A tryptophan on a helix is the landmark of this site, where helices and loops also offer lysines, an arginine and small nonpolar side chains. The target is a YcxB-like protein domain-containing protein from Bacillaceae, possibly just one domain of it, and the binder is an antibody Fv. Every structure and binding effect here comes from computation, not experiment.

Target sequence: MSEIILLKATSSSKLKMAIENLSSEEWFRELYVDARYTHVFWHNNKIIKVLLVPANIELLKKDEKKAQEFIELVKDCSKK

Starting antibody: VH: EVTLKESGPALVKPTQTLTLTCTFSGFSLATSDDLAGWIRQPPGKALEWLANIGDSDRKFYNPSLKNRLTISKDTSKNQVVLTMTNMDPVDTATYYCARLGQPSLDVWGQGTMVTVSS VL: DIQMTQSPSSLSASVGDRVTITCLASEDVHNLLAWYQQKPGKAPKLLIYAASYLKSGVPSRFSGSGSGTDYTLTISSLQPEDFATYYCQQYFSNFYTFGGGTKVEIK

Antibody residues carry H: for the heavy chain or L: for the light, and are numbered sequentially along each chain. Target residues have no prefix. Each mutant is made from the best design so far, called the template, and compared with it.

## Mutant 1: H:L35H

H:Leu35, in CDR-H1, rests against the target's Arg36. Does H:L35H loosen the antibody's hold? No, the predicted hold is about the same, and the template stays. Histidine also lies against Arg36, which suggests that either side chain supplies enough surface.

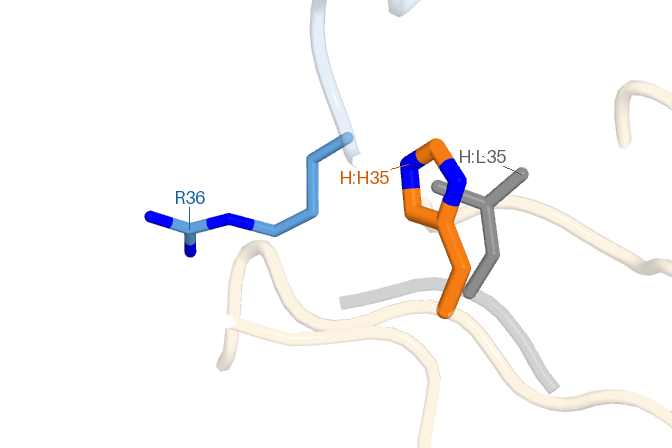
H:L35H beside Arg36, with the old side chain in gray, the new one in orange and the target residue in blue. These views use one predicted model apiece and draw its polar contacts as dashes; the text counts only contacts that most of the models share.

## Mutant 2: L:N94F

L:Asn94, in CDR-L3, touches His43. Could L:N94F weaken the interaction? Unlikely; it is expected to stay similar. The ring reaches both His39 and His43, and H:Arg58 gains a hydrogen bond to the Lys80 backbone, but the added contact brings no clear advantage. Asparagine stays.

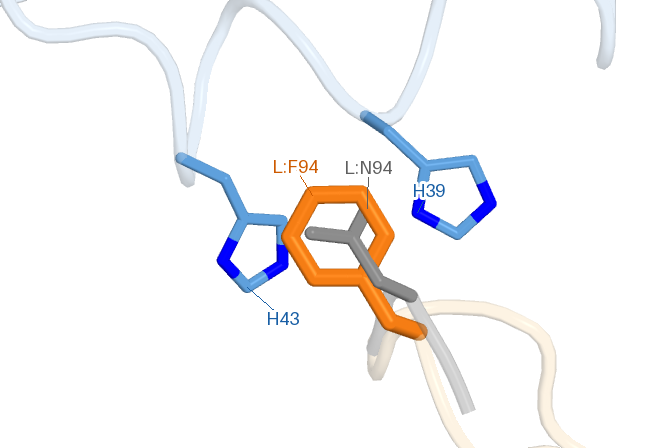
L:N94F with the target's His39 and His43.

## Mutant 3: L:H30D

L:His30, in CDR-L1, lies against Lys16 and Trp42, and its backbone hydrogen-bonds to Tyr32. Is L:H30D bad news for binding? No, good news: predicted binding rises, and this mutant becomes the template.

Aspartate gives up Trp42 but forms a salt bridge with Lys16, and both touches and hydrogen-bonds to Tyr32. A negative charge beside the lysine probably explains the gain. Nearby, L:Leu32 now meets Val33 and L:Tyr91 bonds to that residue's backbone, while L:Tyr49 leaves Val33 and L:Phe92 loses its backbone hydrogen bond to His43.

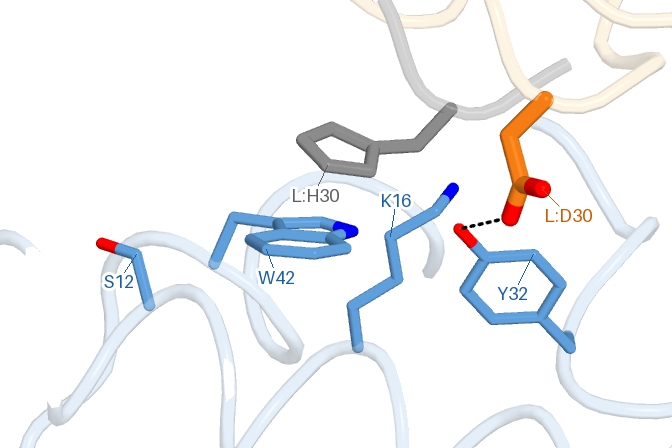
L:H30D with the target's Ser12, Lys16, Tyr32 and Trp42.

## Mutant 4: H:R58K + L:D28K

H:Arg58, in CDR-H2, hydrogen-bonds to His39 and the Ser78 backbone, while L:Asp28, in CDR-L1, forms a salt bridge with Lys16. Is H:R58K + L:D28K worse at binding than the template? Yes, it is predicted to be far worse, with no reliable bound arrangement. L:Lys28 would likely repel Lys16, and lysine cannot match arginine's spread of hydrogen bonds. Either substitution could be responsible, and neither is kept.

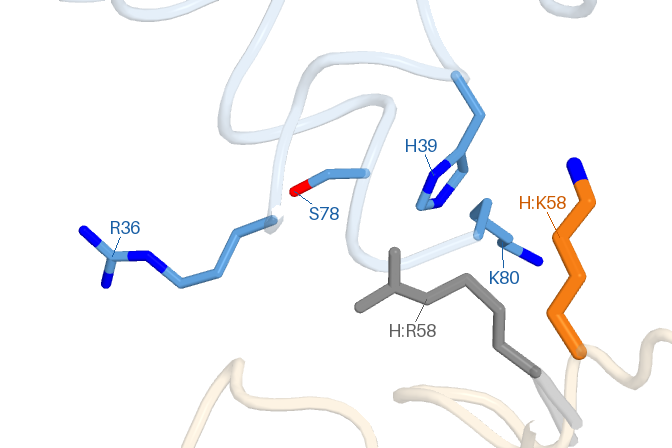
H:R58K with the target's Arg36, His39, Ser78 and Lys80.

## Mutant 5: L:F92M

L:Phe92, in CDR-L3, leans on Trp42. Does L:F92M reduce the hold on the target? No, the computed hold is essentially unaffected. Methionine meets the same tryptophan, so a nonpolar side chain seems to serve without being aromatic. The template keeps phenylalanine.

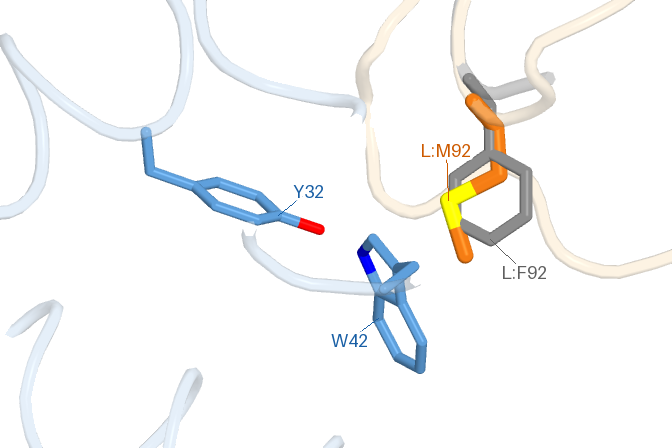
L:F92M with the target's Tyr32 and Trp42.

## Mutant 6: L:Y91W

L:Tyr91, in CDR-L3, hydrogen-bonds to the Val33 backbone and sits against Ala35. Could L:Y91W weaken the interaction? Yes, it is predicted to, so tyrosine stays.

Tryptophan keeps both contacts and adds packing and a hydrogen bond with Thr38. On the other chain, however, H:Asp33 loses the hydrogen bond to Tyr37 and the salt bridge with Lys79 that it has in the template. The larger ring may shift how the whole antibody sits.

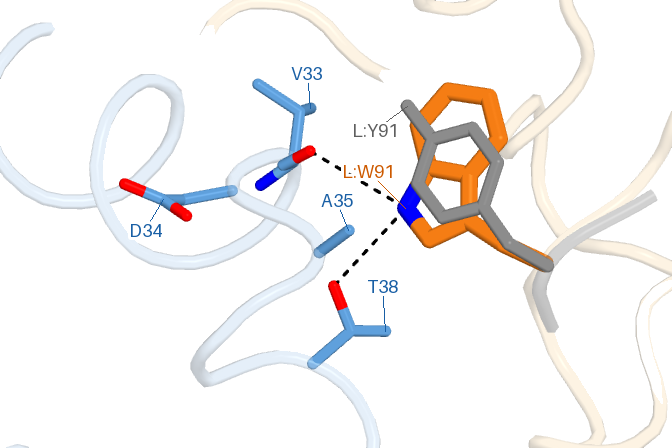
L:Y91W with the target's Val33, Asp34, Ala35 and Thr38.

## Mutant 7: L:Y53E + L:Y91I

L:Tyr53, in CDR-L2, only grazes Arg29 and Val33, whereas L:Tyr91 engages Val33 and Ala35. Is L:Y53E + L:Y91I bad news for binding? Yes, predicted binding suffers badly, and the pair is dropped. No trustworthy complex emerges. Isoleucine cannot make tyrosine's side-chain hydrogen bond, a plausible cause, though the new glutamate may contribute.

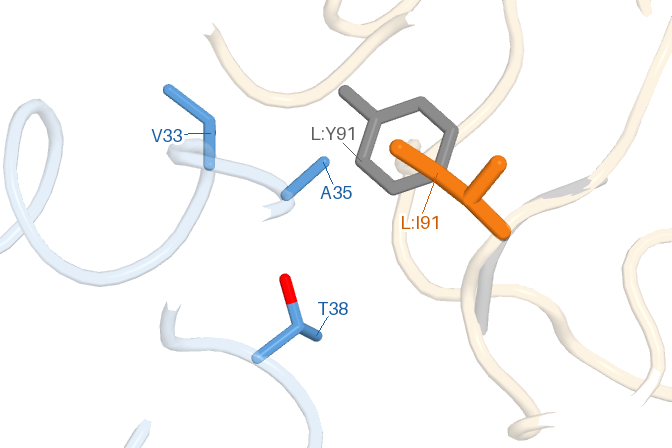
L:Y91I, laid onto the template's pose, with the target's Val33, Ala35 and Thr38.

## Mutant 8: H:Q102A + H:S104N

In CDR-H3, H:Gln102 touches Asp34 and hydrogen-bonds to Arg36, while H:Ser104 just brushes Ala35. Is H:Q102A + H:S104N a poorer binder than the template? No, it is predicted to be better, and both substitutions carry forward.

Alanine hardly reaches Asp34 or Arg36, but asparagine settles against Ala35. The loop may fit more comfortably with its bulk redistributed, even at the cost of a hydrogen bond. Neither substitution can be credited alone.

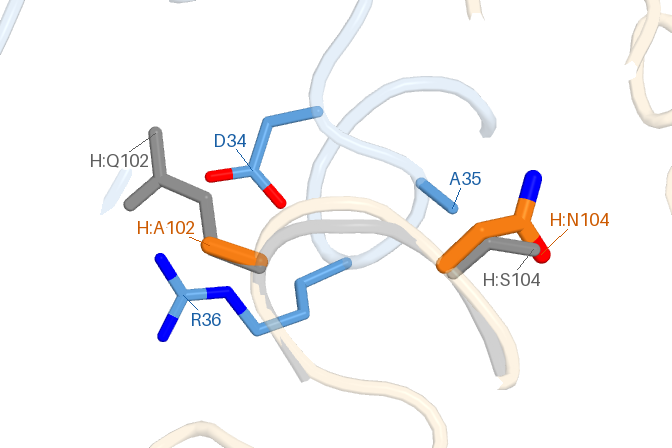
H:Q102A + H:S104N with the target's Asp34, Ala35 and Arg36.

## Mutant 9: L:L32M + L:Y91V

L:Leu32, in CDR-L1, nestles among the target's Tyr32, Val33 and Thr38, and L:Tyr91 meets Val33 and Ala35. Does L:L32M + L:Y91V loosen the hold? Yes, the predicted hold falls sharply, and the template stands. The antibody cannot be placed with confidence. Valine lacks tyrosine's reach and hydroxyl, and methionine may fit the patch less well, but their effects cannot be separated.

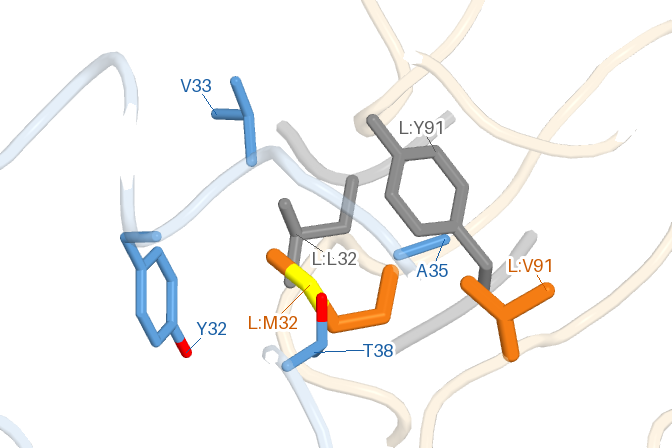
L:L32M + L:Y91V with the target's Tyr32, Val33, Ala35 and Thr38.

## Mutant 10: H:N104H + L:F92E

H:Asn104 rests on Ala35, and L:Phe92 on Trp42. Could H:N104H + L:F92E weaken the interaction? Yes, it is expected to weaken it greatly, so neither is kept. Without a dependable structure, the cause is a guess: charged glutamate may suit the tryptophan less than phenylalanine or methionine does, or histidine may crowd Ala35.

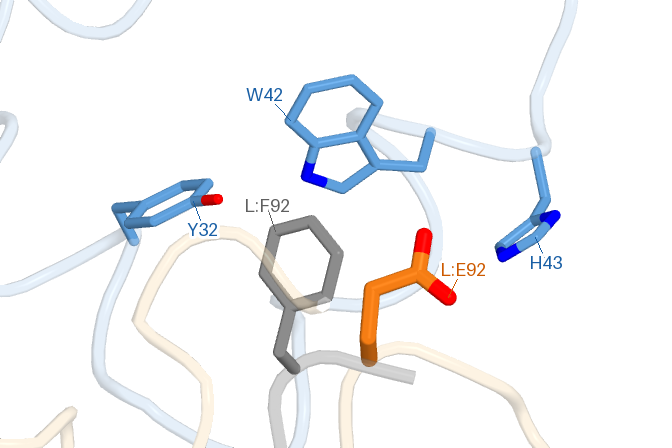
L:F92E with the target's Tyr32, Trp42 and His43.

## Mutant 11: L:Y96I

L:Tyr96, in CDR-L3, makes only glancing contact with Ala35. Is L:Y96I bad news for binding? No, the prediction is neutral, and tyrosine remains. Isoleucine has no consistent contact with the target, probably a small loss at so peripheral a position. Hydrogen bonds appear from H:Arg58 to the Lys80 backbone and from the L:Tyr91 backbone to Thr38, without evident benefit.

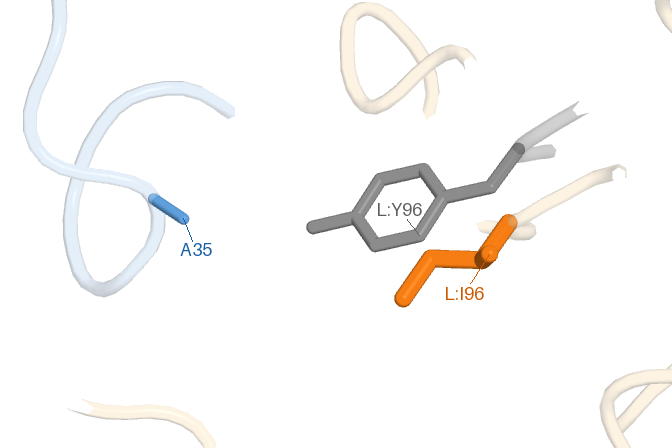
L:Y96I with the target's Ala35.

## Mutant 12: H:D33Q + L:Y91L

H:Asp33, in CDR-H1, hydrogen-bonds to Tyr37 and pairs with Lys79, while L:Tyr91 holds Val33 and Ala35. Is H:D33Q + L:Y91L worse at binding than the template? Yes, it is computed to be much worse and is set aside. No credible binding geometry is found. The pair removes both a charge and a hydrogen-bonding ring, and either loss could matter.

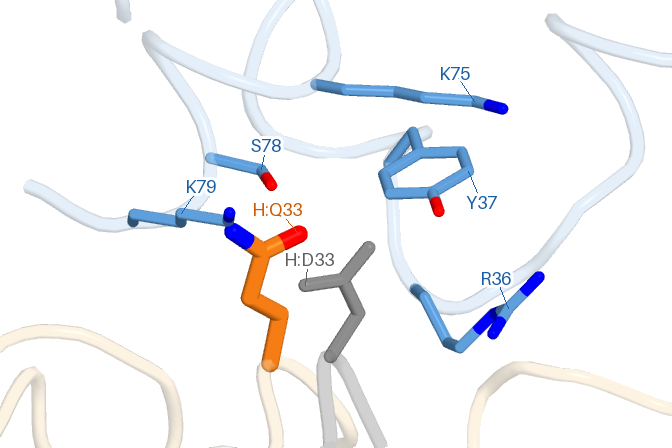
H:D33Q, laid onto the template's pose, with the target's Arg36, Tyr37, Lys75, Ser78 and Lys79.

## Mutant 13: H:P103S

H:Pro103, in CDR-H3, skims Val33, Asp34 and Ala35. Does H:P103S reduce the hold? No, the modelled hold becomes firmer, and this is the new template.

Serine itself makes no lasting contact with the target. Its neighbour H:Ala102, however, gains a backbone-to-backbone hydrogen bond with Ala35, and the L:Tyr91 backbone gains one to Thr38. Proline restricts backbone shape, so replacing it probably lets the loop settle.

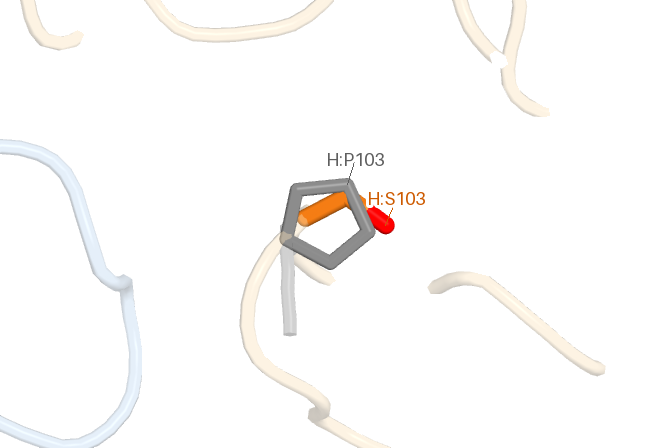
H:P103S, with no target residue close enough to be drawn.

## Mutant 14: L:D30F

L:Asp30 forms a salt bridge with Lys16 and hydrogen-bonds to Tyr32. Could L:D30F weaken the interaction? Yes, the prediction is a weaker one, so aspartate stays.

Phenylalanine behaves like the original histidine, lying against Lys16 and Trp42 with a backbone hydrogen bond to Tyr32. Among other shifts, L:Phe92 regains its bond to His43, while L:Leu32 loses Val33 and L:Tyr91 its bond to that backbone. Both rings trail aspartate, suggesting that charge pairing is worth more here than aromatic surface.

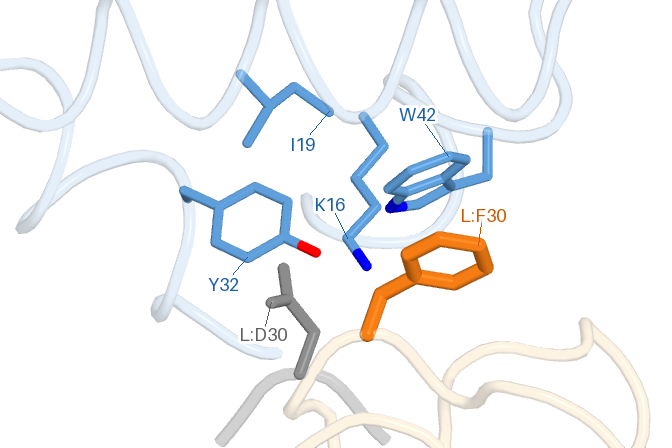
L:D30F with the target's Lys16, Ile19, Tyr32 and Trp42.

## Mutant 15: H:S56Q + L:Y91G

H:Ser56, in CDR-H2, scarcely reaches Lys79, while L:Tyr91 now engages Val33, Ala35 and Thr38. Is H:S56Q + L:Y91G bad news for binding? Yes, predicted binding drops steeply, and the template is unchanged. The complex is too uncertain to read contacts from. Glycine would presumably leave a gap where the ring sits, although glutamine may share the blame.

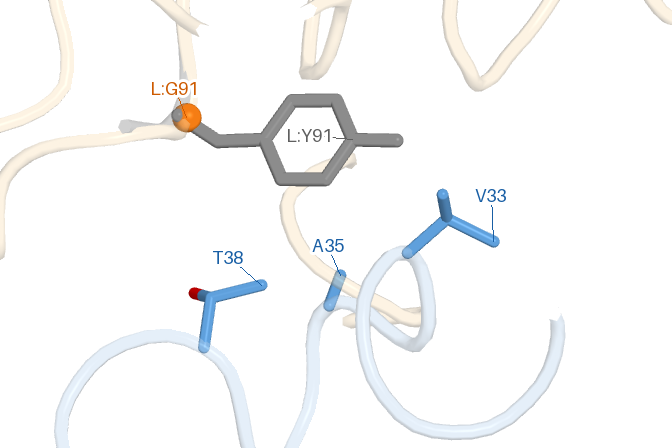
L:Y91G, laid onto the template's pose, with the target's Val33, Ala35 and Thr38.

## Mutant 16: H:D33N

H:Asp33 has its hydrogen bond to Tyr37 and salt bridge with Lys79. Is H:D33N worse at binding than the template? No, it is predicted to be about equivalent, and aspartate stays. Asparagine only grazes Arg36, Tyr37 and Lys79, while H:Arg58 picks up contact with Lys80. The charge thus seems dispensable, which points toward L:Y91L as the larger problem in mutant 12 without proving it.

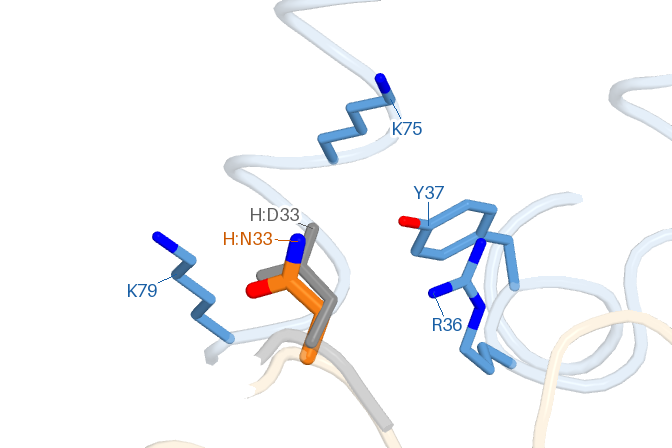
H:D33N with the target's Arg36, Tyr37, Lys75 and Lys79.

## What the target wants

The best design of the series is mutant 13, which carries H:Q102A + H:P103S + H:S104N + L:H30D. It is predicted to bind far better than the start, with moderate confidence in the modelled interface.

Its sequence: VH: EVTLKESGPALVKPTQTLTLTCTFSGFSLATSDDLAGWIRQPPGKALEWLANIGDSDRKFYNPSLKNRLTISKDTSKNQVVLTMTNMDPVDTATYYCARLGASNLDVWGQGTMVTVSS VL: DIQMTQSPSSLSASVGDRVTITCLASEDVDNLLAWYQQKPGKAPKLLIYAASYLKSGVPSRFSGSGSGTDYTLTISSLQPEDFATYYCQQYFSNFYTFGGGTKVEIK

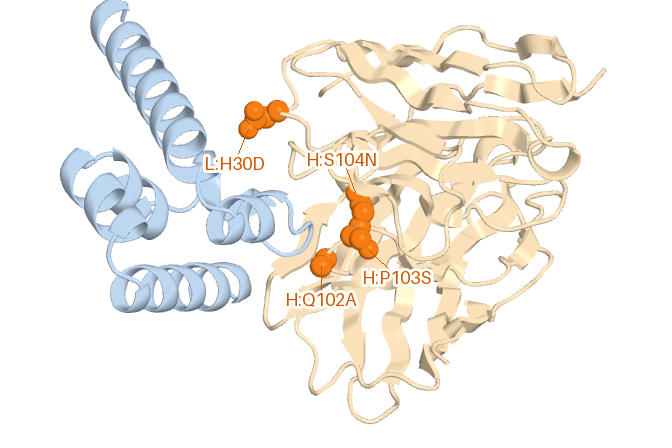
The whole final complex, with the target in pale blue, the antibody in pale orange and side chains that differ from the start as orange spheres.

On the light chain, the predictions favor negative charge facing Lys16, from L:Asp30 and probably L:Asp28. They favor tyrosine at L:91, against Val33, Ala35 and Thr38. Tryptophan does worse there, and every smaller replacement does far worse, though always alongside a second substitution. Nonpolar side chains complete this surface: L:Leu32 against Tyr32, Val33 and Thr38, and phenylalanine or methionine at L:92 against Trp42.

On the heavy chain, they favor H:Ala102, H:Ser103 and H:Asn104, a stretch that joins H:Leu100 around Ala35 and offers it a backbone hydrogen bond. H:Asp34 pairs with Arg36, and H:Arg58 bonds to Arg36, His39 and Ser78, although neither antibody residue is tested alone. Positions H:33, H:35, L:94 and L:96 each tolerate the single substitution tried.

The predictions argue against a ring at L:30, proline at H:103 and replacing L:Tyr91. Less certainly, since the evidence comes from paired substitutions, they also discourage positive charge beside Lys16 and negative charge against Trp42.